Designing a minibinder for an ESAT-6-like protein from Paenibacillus

This site poses a problem of mixed chemistry. It is almost entirely helical, with aromatic and aliphatic side chains lying among lysines, acids and amides. A binder has to cover the oily surface while leaving each nearby polar group with either a partner or access to water.

The target is an ESAT-6-like protein from Paenibacillus, or possibly one domain of it, with this sequence: MADKVTVSYQGLAQQADSIKRQKQEYDALMKKIVTTATTLNSIWEDAAAKEFEEKVKGMQKTFESFGQALDNIGIHMKNVSESYQELSKNIKTAQNKSF

The starting design is a 94-residue minibinder: SDAERRELRRLVRRVRAESDDPDDVSGALARFFQRLLDSGSPEALELLASPEGRQLYALLQFLYRVRRRRKSGRPPARVLRADLPEFPRAIDAV

Predicted structure:
């Protein structure tokens, strides 16, 4: 029982760290996508390229909402992992207690 | 859904297979999707199926078509006006 709890929180902590790194990469990537749309519009200089840039800029709320949700997932996973870690310590302490 | 996740994985694999440039935003977005799919997190998978996730999937399709246009030197007007709203609707309609 305690070993399964220990393995479960360690795996969850690893997933939380991975999600945190992905959120950081996500933020940089969204900024680069906007820059790319602006650059392509300056190169192609036509109505279709202008619409591309406008659509990407119009997705700013989507970028923010997805990024916040992703960040919240990672934070929640970390909090749950830490709670299980404390539970595991308390179980082991109780099991080691002299009678 | 499972069908939507399979279509996402197929698109991601295609985009990554055709990208050698680390600065290519379509490839970078595909790698981001791949990492979320591989995470095994049910919450991350549900986020991908959300309205925001579906819009980002449509964006990946759109960026991939823009990348192909850069190679050809002309914009395909239909790709640039491709809908961003629903994931992965266009693939199922063929």
């Amino acid at each position: 029982m305690a070993d399964k709890v220990t393995v479960s929180y360690q795996g969850l902590a690893q997933q939380a760290d991975s999600i945190k790194r992905q959120k950081q990469e996500y933020d940089a990537l969204m900024k680069k996508i906007v820059t790319t749309a602006t650059t392509l519009n300056s190169i192609w200089e036509d109505a279709a390229a202008k619409e591309f840039e406008e659509k990407v800029k119009g997705m700013q709320k989507t970028f923010e909402s997805f990024g916040q949700a992703l960040d919240n997932i990672g934070i929640h996973m970390k909090n749950v992992s830490e709670s299980y870690q404390e539970l595991s310590k308390n179980i082991k302490t109780a099991q080691n207690k002299s009678f | 859904s499972d069908a939507e996740r399979r279509e996402l994985r197929r698109l991601v694999r295609r985009v990554r297979a055709e990208s050698d440039d680390p600065d290519d935003v379509s490839g970078a977005l595909a790698r981001f999707f791949q990492r979320l799919l591989d995470s095994g997190s049910p919450e991350a998978l549900e986020l991908l199926a959300s309205p925001e996730g579906r819009q980002l999937y449509a964006l990946l399709q759109f960026l991939y078509r823009v990348r192909r246009r850069r190679k050809s030197g002309r914009p395909p007007a239909r790709v640039l006006r491709a809908d961003l709203p629903e994931f992965p609707r266009a693939i199922d309609a063929v």

All structures and effects described here come from computation, and none has been measured experimentally.

At the start, the binder's helix 2 lies against target Gln22, Tyr26 and Leu29, and its helix 3 against the stretch from target Phe66 to Ile73. Binder helix 4 runs from target Thr62 and Phe63 past Phe52 to Trp44. Each trial makes a substitution in the reference, the best design so far, and is compared with it. A substitution is carried forward only if it improves on the reference.

The first trial is F32I. Binder Phe32, in helix 2, rests against target Gln22, Tyr26, Phe66 and Leu70. The substitution is predicted to be neutral. Isoleucine keeps only Tyr26, but binder Leu36 now reaches target Leu70 and binder Leu56 reaches target Tyr26. Neighboring leucines appear to make up for the smaller side chain.

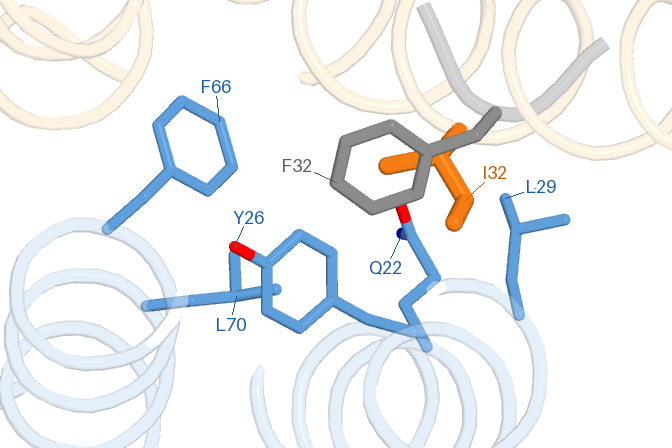
F32I is shown with target Gln22, Tyr26, Phe66 and Leu70, with the old side chain gray, the new one orange and target residues blue. Dashes in these pictures mark polar contacts in a single prediction; the text follows the consensus of the predictions, so the two can differ.

F32Y adds a hydroxyl to the same ring, in the same largely nonpolar surroundings. Predicted affinity is lower. The tyrosine hydrogen-bonds to the backbone of target Gln22 and still touches Gln22 and Tyr26, but leaves Phe66 and Leu70. Elsewhere, binder Ala28 and Arg69 lose their contacts, while binder Pro76 meets target Trp44. Satisfying the hydroxyl probably draws the ring away from its hydrophobic partners, with no neighbor filling in.

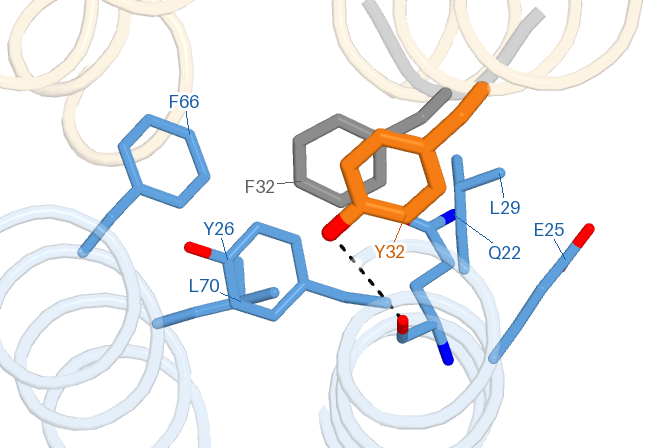
F32Y is shown with target Gln22, Tyr26, Phe66 and Leu70.

R69P replaces a binder arginine in helix 4 that lies on target Trp44 and forms a salt bridge with target Asp46. No change in affinity is predicted. Proline makes no lasting contact with the target, which suggests that the arginine's interactions contribute little. Exposed salt bridges often gain little over the hydration they replace.

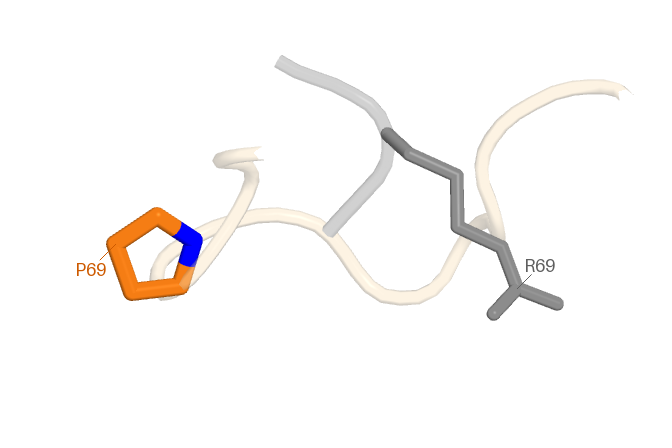
R69P is shown with the old binder overlaid on the new pose and no target residue near enough to draw.

P75L alters a binder loop where the proline has no persistent target contact. The computed effect is neutral. Leucine reaches target Trp44, while the salt bridge between binder Arg69 and target Asp46 disappears. The changes may cancel, or both may be minor.

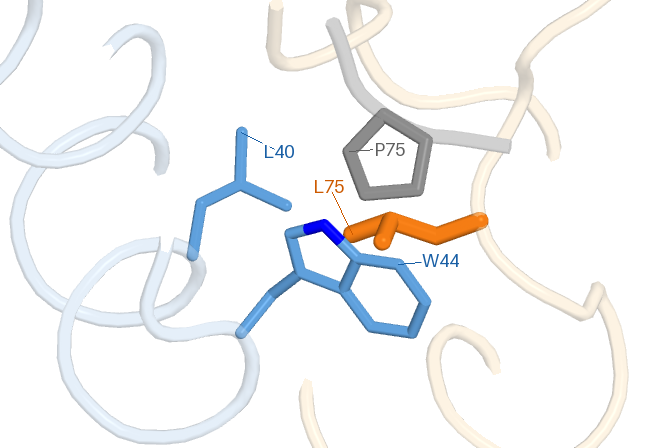
P75L is shown with target Leu40 and Trp44, the old binder overlaid on the new pose.

P75K puts a positive charge in place of that same unengaged proline. Predicted binding stays level with the reference. The lysine finds no regular partner and presumably remains in water, where its charge costs little.

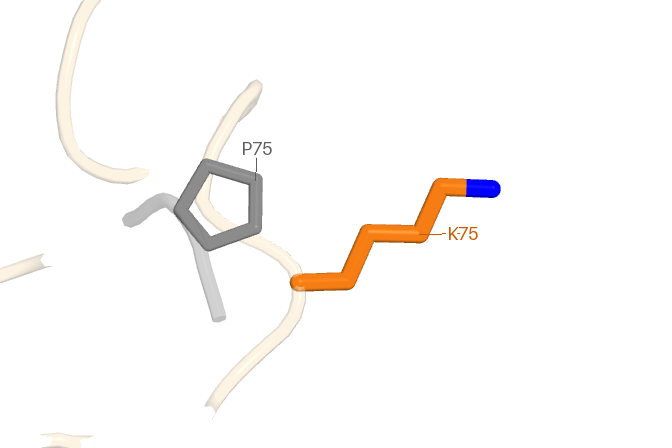
P75K is shown with the old binder overlaid on the new pose and no target residue within drawing range.

L47R moves to helix 3, where binder Leu47 sits against target Phe66, Ala69, Leu70 and Ile73. The substitution is predicted to be strongly deleterious. The complex no longer has a reliable modelled arrangement, so new contacts cannot be read. A long, charged side chain is probably hard to accommodate in a patch that offers it no acid or other polar side chain.

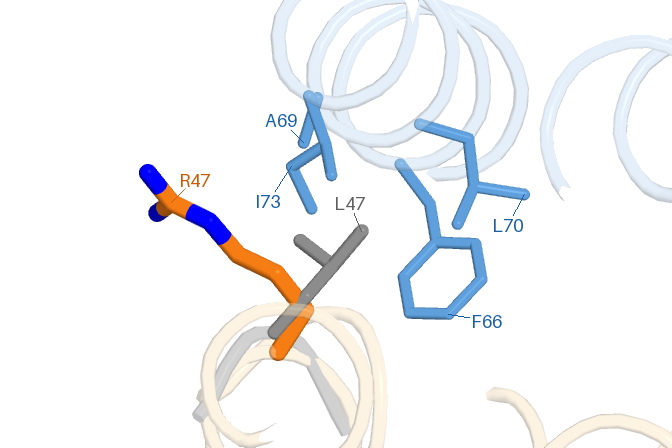
L47R is shown with target Phe66, Ala69, Leu70 and Ile73.

L47F offers the same patch, from target Phe66 to Ile73, an aromatic ring in place of leucine. This design is predicted to bind far more weakly, and its placement on the target is also uncertain. Hydrophobicity alone seems insufficient. Arginine and phenylalanine are both larger than leucine, so the simplest inference is that the space is tightly limited in size and shape.

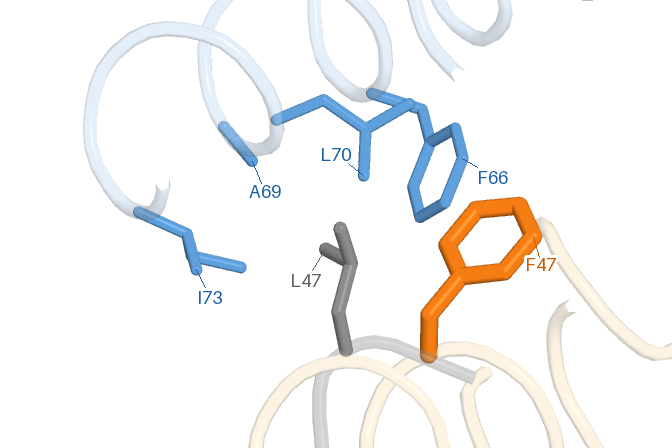
L47F is shown with target Phe66, Ala69, Leu70 and Ile73.

F32T exchanges the binder ring that spans target Gln22, Tyr26, Phe66 and Leu70 for a small, hydroxyl-bearing side chain. The result is a large predicted loss, and no dependable binding geometry emerges. Taken together, the variants suggest that this position needs substantial, wholly nonpolar bulk. Isoleucine supplies enough, tyrosine has the bulk but adds polarity, and threonine falls short in both respects.

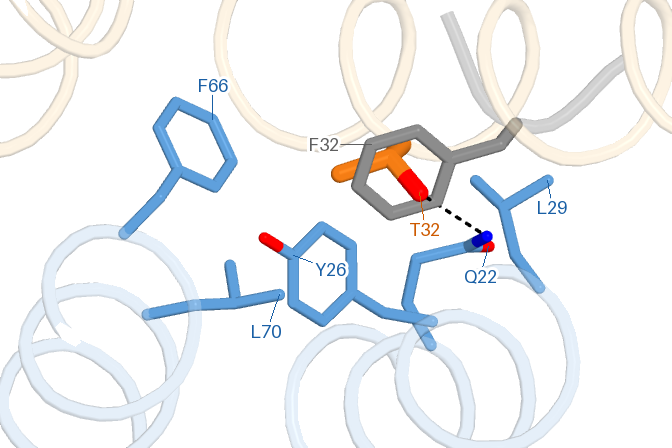
F32T is shown with target Gln22, Tyr26, Phe66 and Leu70.

A28K lengthens a helix 2 residue of the binder whose methyl group touches target Leu29. The substitution is computed to be favorable, and this design becomes the reference. Lysine keeps Leu29 and also lies against target Lys32, while binder Asp23 loses its salt bridge to that residue. The lysine's hydrocarbon stem may cover more surface than alanine can. The contacts explain the result only partly, since like charges are brought together and an ion pair is lost.

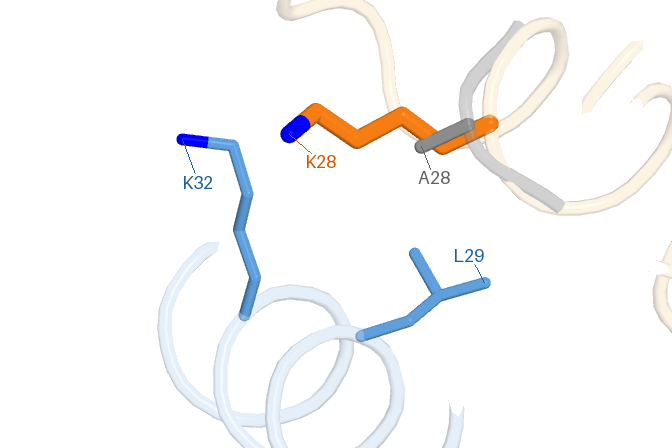
A28K is shown with target Leu29 and Lys32.

R78H, made with Lys28 now in place, changes a helix 5 residue of the binder that has no sustained target contact. It is predicted to be neutral. Histidine is equally unengaged, although contacts shift elsewhere. Binder Leu56, Phe62 and Arg74 pick up target Tyr26, Lys55 and Trp44, respectively, while binder Val25 leaves target Leu29 and binder Phe87 leaves target Lys55. These exchanges apparently balance.

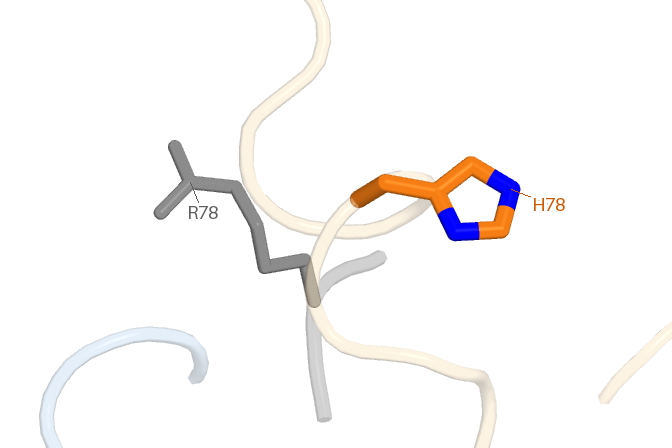
R78H is shown with the old binder overlaid on the new pose and no target residue close enough to include.

A77H enlarges the adjacent binder alanine, which only grazes target Asp46 and Ala48. Predicted affinity is essentially unchanged. Histidine merely brushes Asp46, so the larger ring seems to be accommodated without forming a useful interaction.

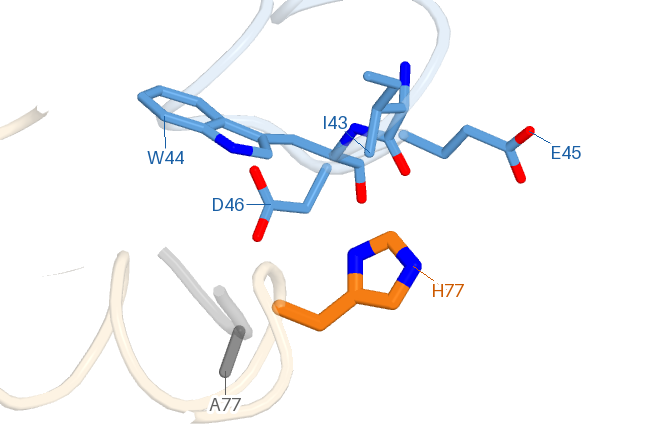
A77H is shown with target Trp44, Glu45 and Asp46, the old binder overlaid on the new pose.

L56Q places an amide in helix 4, where binder Leu56 contacts target Phe63 and Phe66. The substitution is computed to be unfavorable. Glutamine touches and hydrogen-bonds to target Tyr26 and keeps Phe66, but gives up Phe63. Binder Glu52 also comes away from target Thr62, Ser65 and Phe66, although binder Leu36 gains target Leu70. The hydrogen bond probably fails to repay the cost of burying a polar group among aromatic rings and loosening the nearby packing.

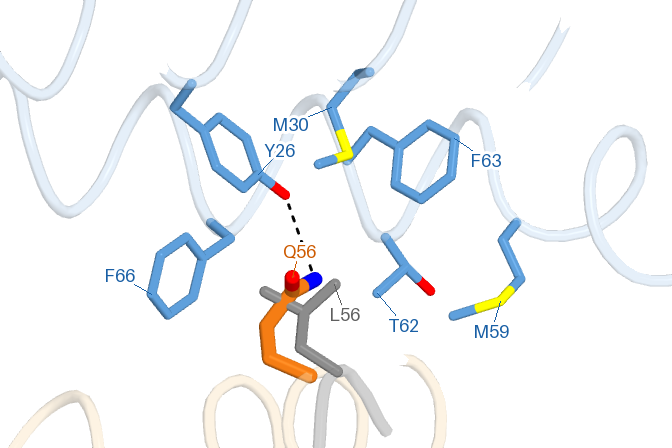
L56Q is shown with target Tyr26, Thr62, Phe63 and Phe66.

L56K replaces the same leucine, against target Phe63 and Phe66, with a charged residue. Predicted affinity is much lower, and the binder has no trustworthy modelled position. A full charge is more costly to remove from water than an amide, which would explain why lysine fares worse than glutamine.

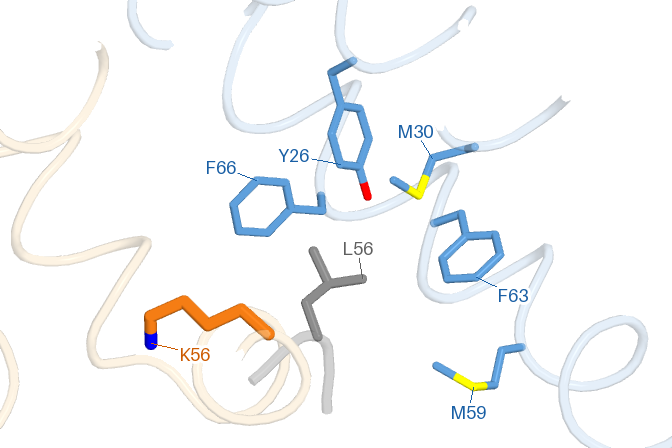
L56K is shown with target Tyr26, Met59, Phe63 and Phe66.

P88K replaces a proline in binder helix 5 that makes no consistent contact with the target. The design is predicted to bind more tightly and becomes the reference, carrying both Lys28 and Lys88. The new lysine forms a salt bridge with target Glu51 and lies along target Lys55. More of helix 5 engages too, with binder Leu80 on target Ala49, binder Leu84 on target Glu51, and binder Arg81 paired with target Asp46. In exchange, binder Leu59, Leu63 and Arg70 lose target Met59, Ile33 and Trp44, respectively. The benefit may come from the new charge pair, from a more regular helix once the proline is gone, or from both.

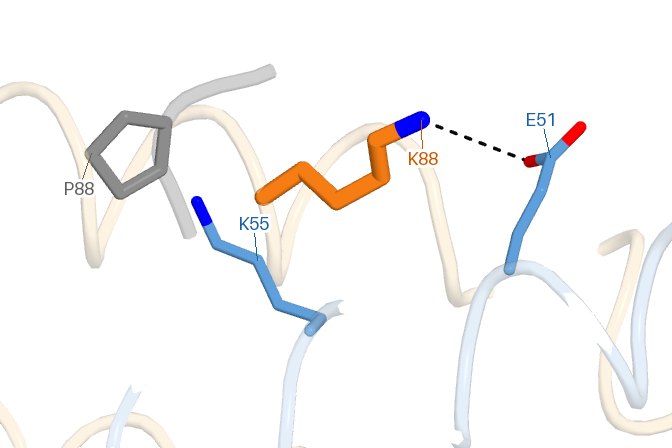
P88K is shown with target Glu51 and Lys55, the old binder overlaid on the new pose.

E43A trims a glutamate in binder helix 3 that leans on target Ile73. There is neither a predicted gain nor a predicted loss. Alanine still touches Ile73, suggesting that the contact needs only the part of the side chain nearest the backbone.

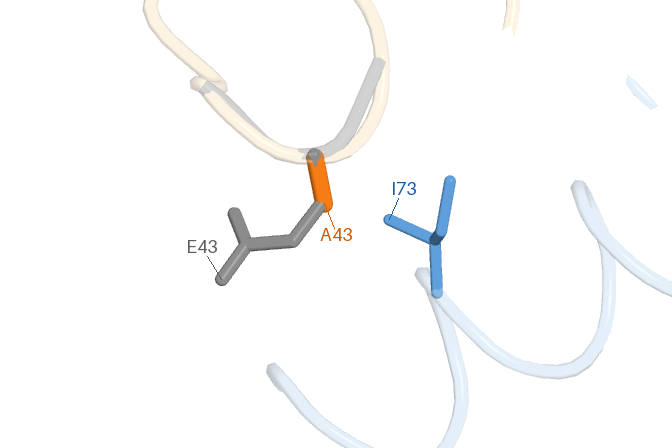
E43A is shown with target Ile73.

Q55I changes a glutamine in binder helix 4 that both touches and hydrogen-bonds to target Thr62. The substitution is predicted to be deleterious. Isoleucine retains the touch but cannot make the hydrogen bond. Binder Lys88 also loses its packing against target Lys55, binder Ile91 leaves target Met59, and binder Val25 leaves target Leu29. The amide probably helps position the binder in a way that extra hydrocarbon cannot, though the branched side chain may also fit poorly.

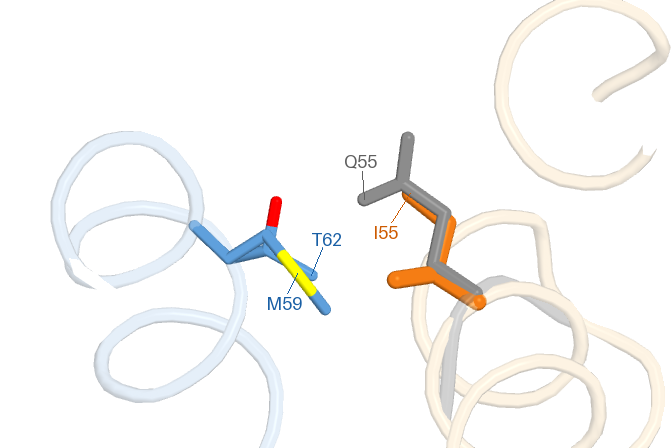
Q55I is shown with target Met59 and Thr62.

S41N alters a binder loop serine that skims target Ile73 and Met77. The computed affinity is about the same. Asparagine adds a glancing contact with target Gln15, but this position seems too peripheral for one small polar residue to outperform another.

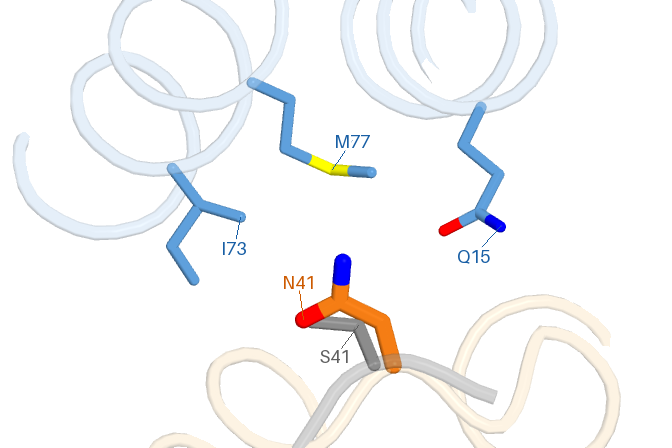
S41N is shown with target Gln15, Ile73 and Met77.

A44I adds hydrophobic bulk to binder helix 3, where the alanine only just reaches target Ile73. It is predicted to be neutral. Isoleucine settles against target Ile19 and Ile73, a chemically sensible match, and the contacts do not explain why it brings no benefit.

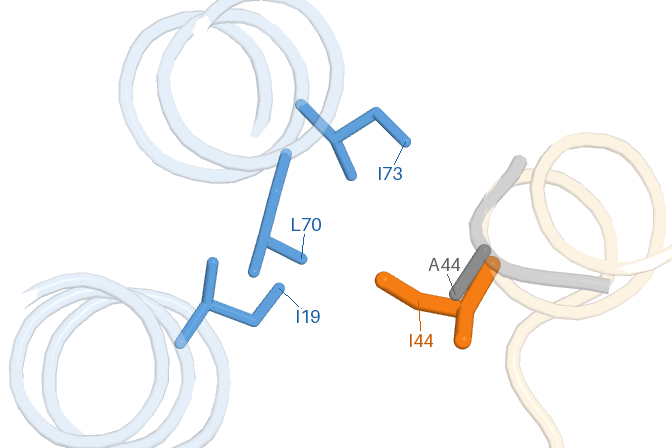
A44I is shown with target Ile19, Leu70 and Ile73.

The best design overall is A28K/P88K, which has a confidently modelled interface and a higher predicted affinity than the starting design. Its sequence is: SDAERRELRRLVRRVRAESDDPDDVSGKLARFFQRLLDSGSPEALELLASPEGRQLYALLQFLYRVRRRRKSGRPPARVLRADLPEFKRAIDAV

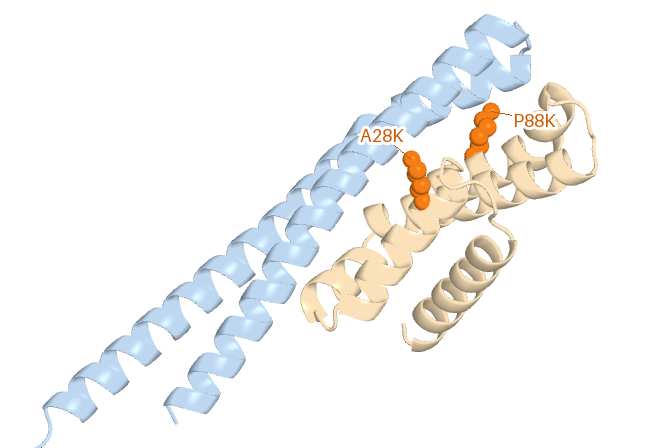
The final complex has the target in pale blue, the binder in pale orange, and the A28K/P88K side chains as orange spheres.

For this target, the predictions favor a closely fitted nonpolar core around target Phe66. Binder position 47 is best left as leucine, position 56 needs a nonpolar side chain such as leucine against target Phe63 and Phe66, and position 32 takes phenylalanine or isoleucine against target Tyr26. They argue against charge or extra bulk at 47, polarity at 56, and small or hydroxyl-bearing residues at 32, even where a new hydrogen bond forms.

Around that core, the predictions favor glutamine at binder position 55 to hydrogen-bond with target Thr62, lysine at 28 beside target Leu29, and lysine in place of proline at 88, facing target Glu51. In the final model, helix 5 extends the interface, with binder Leu80, Leu84, Phe87 and Ile91 covering the surface from target Trp44 through Phe52 to Met59, although these binder residues are untested individually. Binder positions 41, 43, 44, 69, 75, 77 and 78 tolerate the substitutions tried without predicted benefit, so an added contact at the margin is not in itself a reason to expect tighter binding.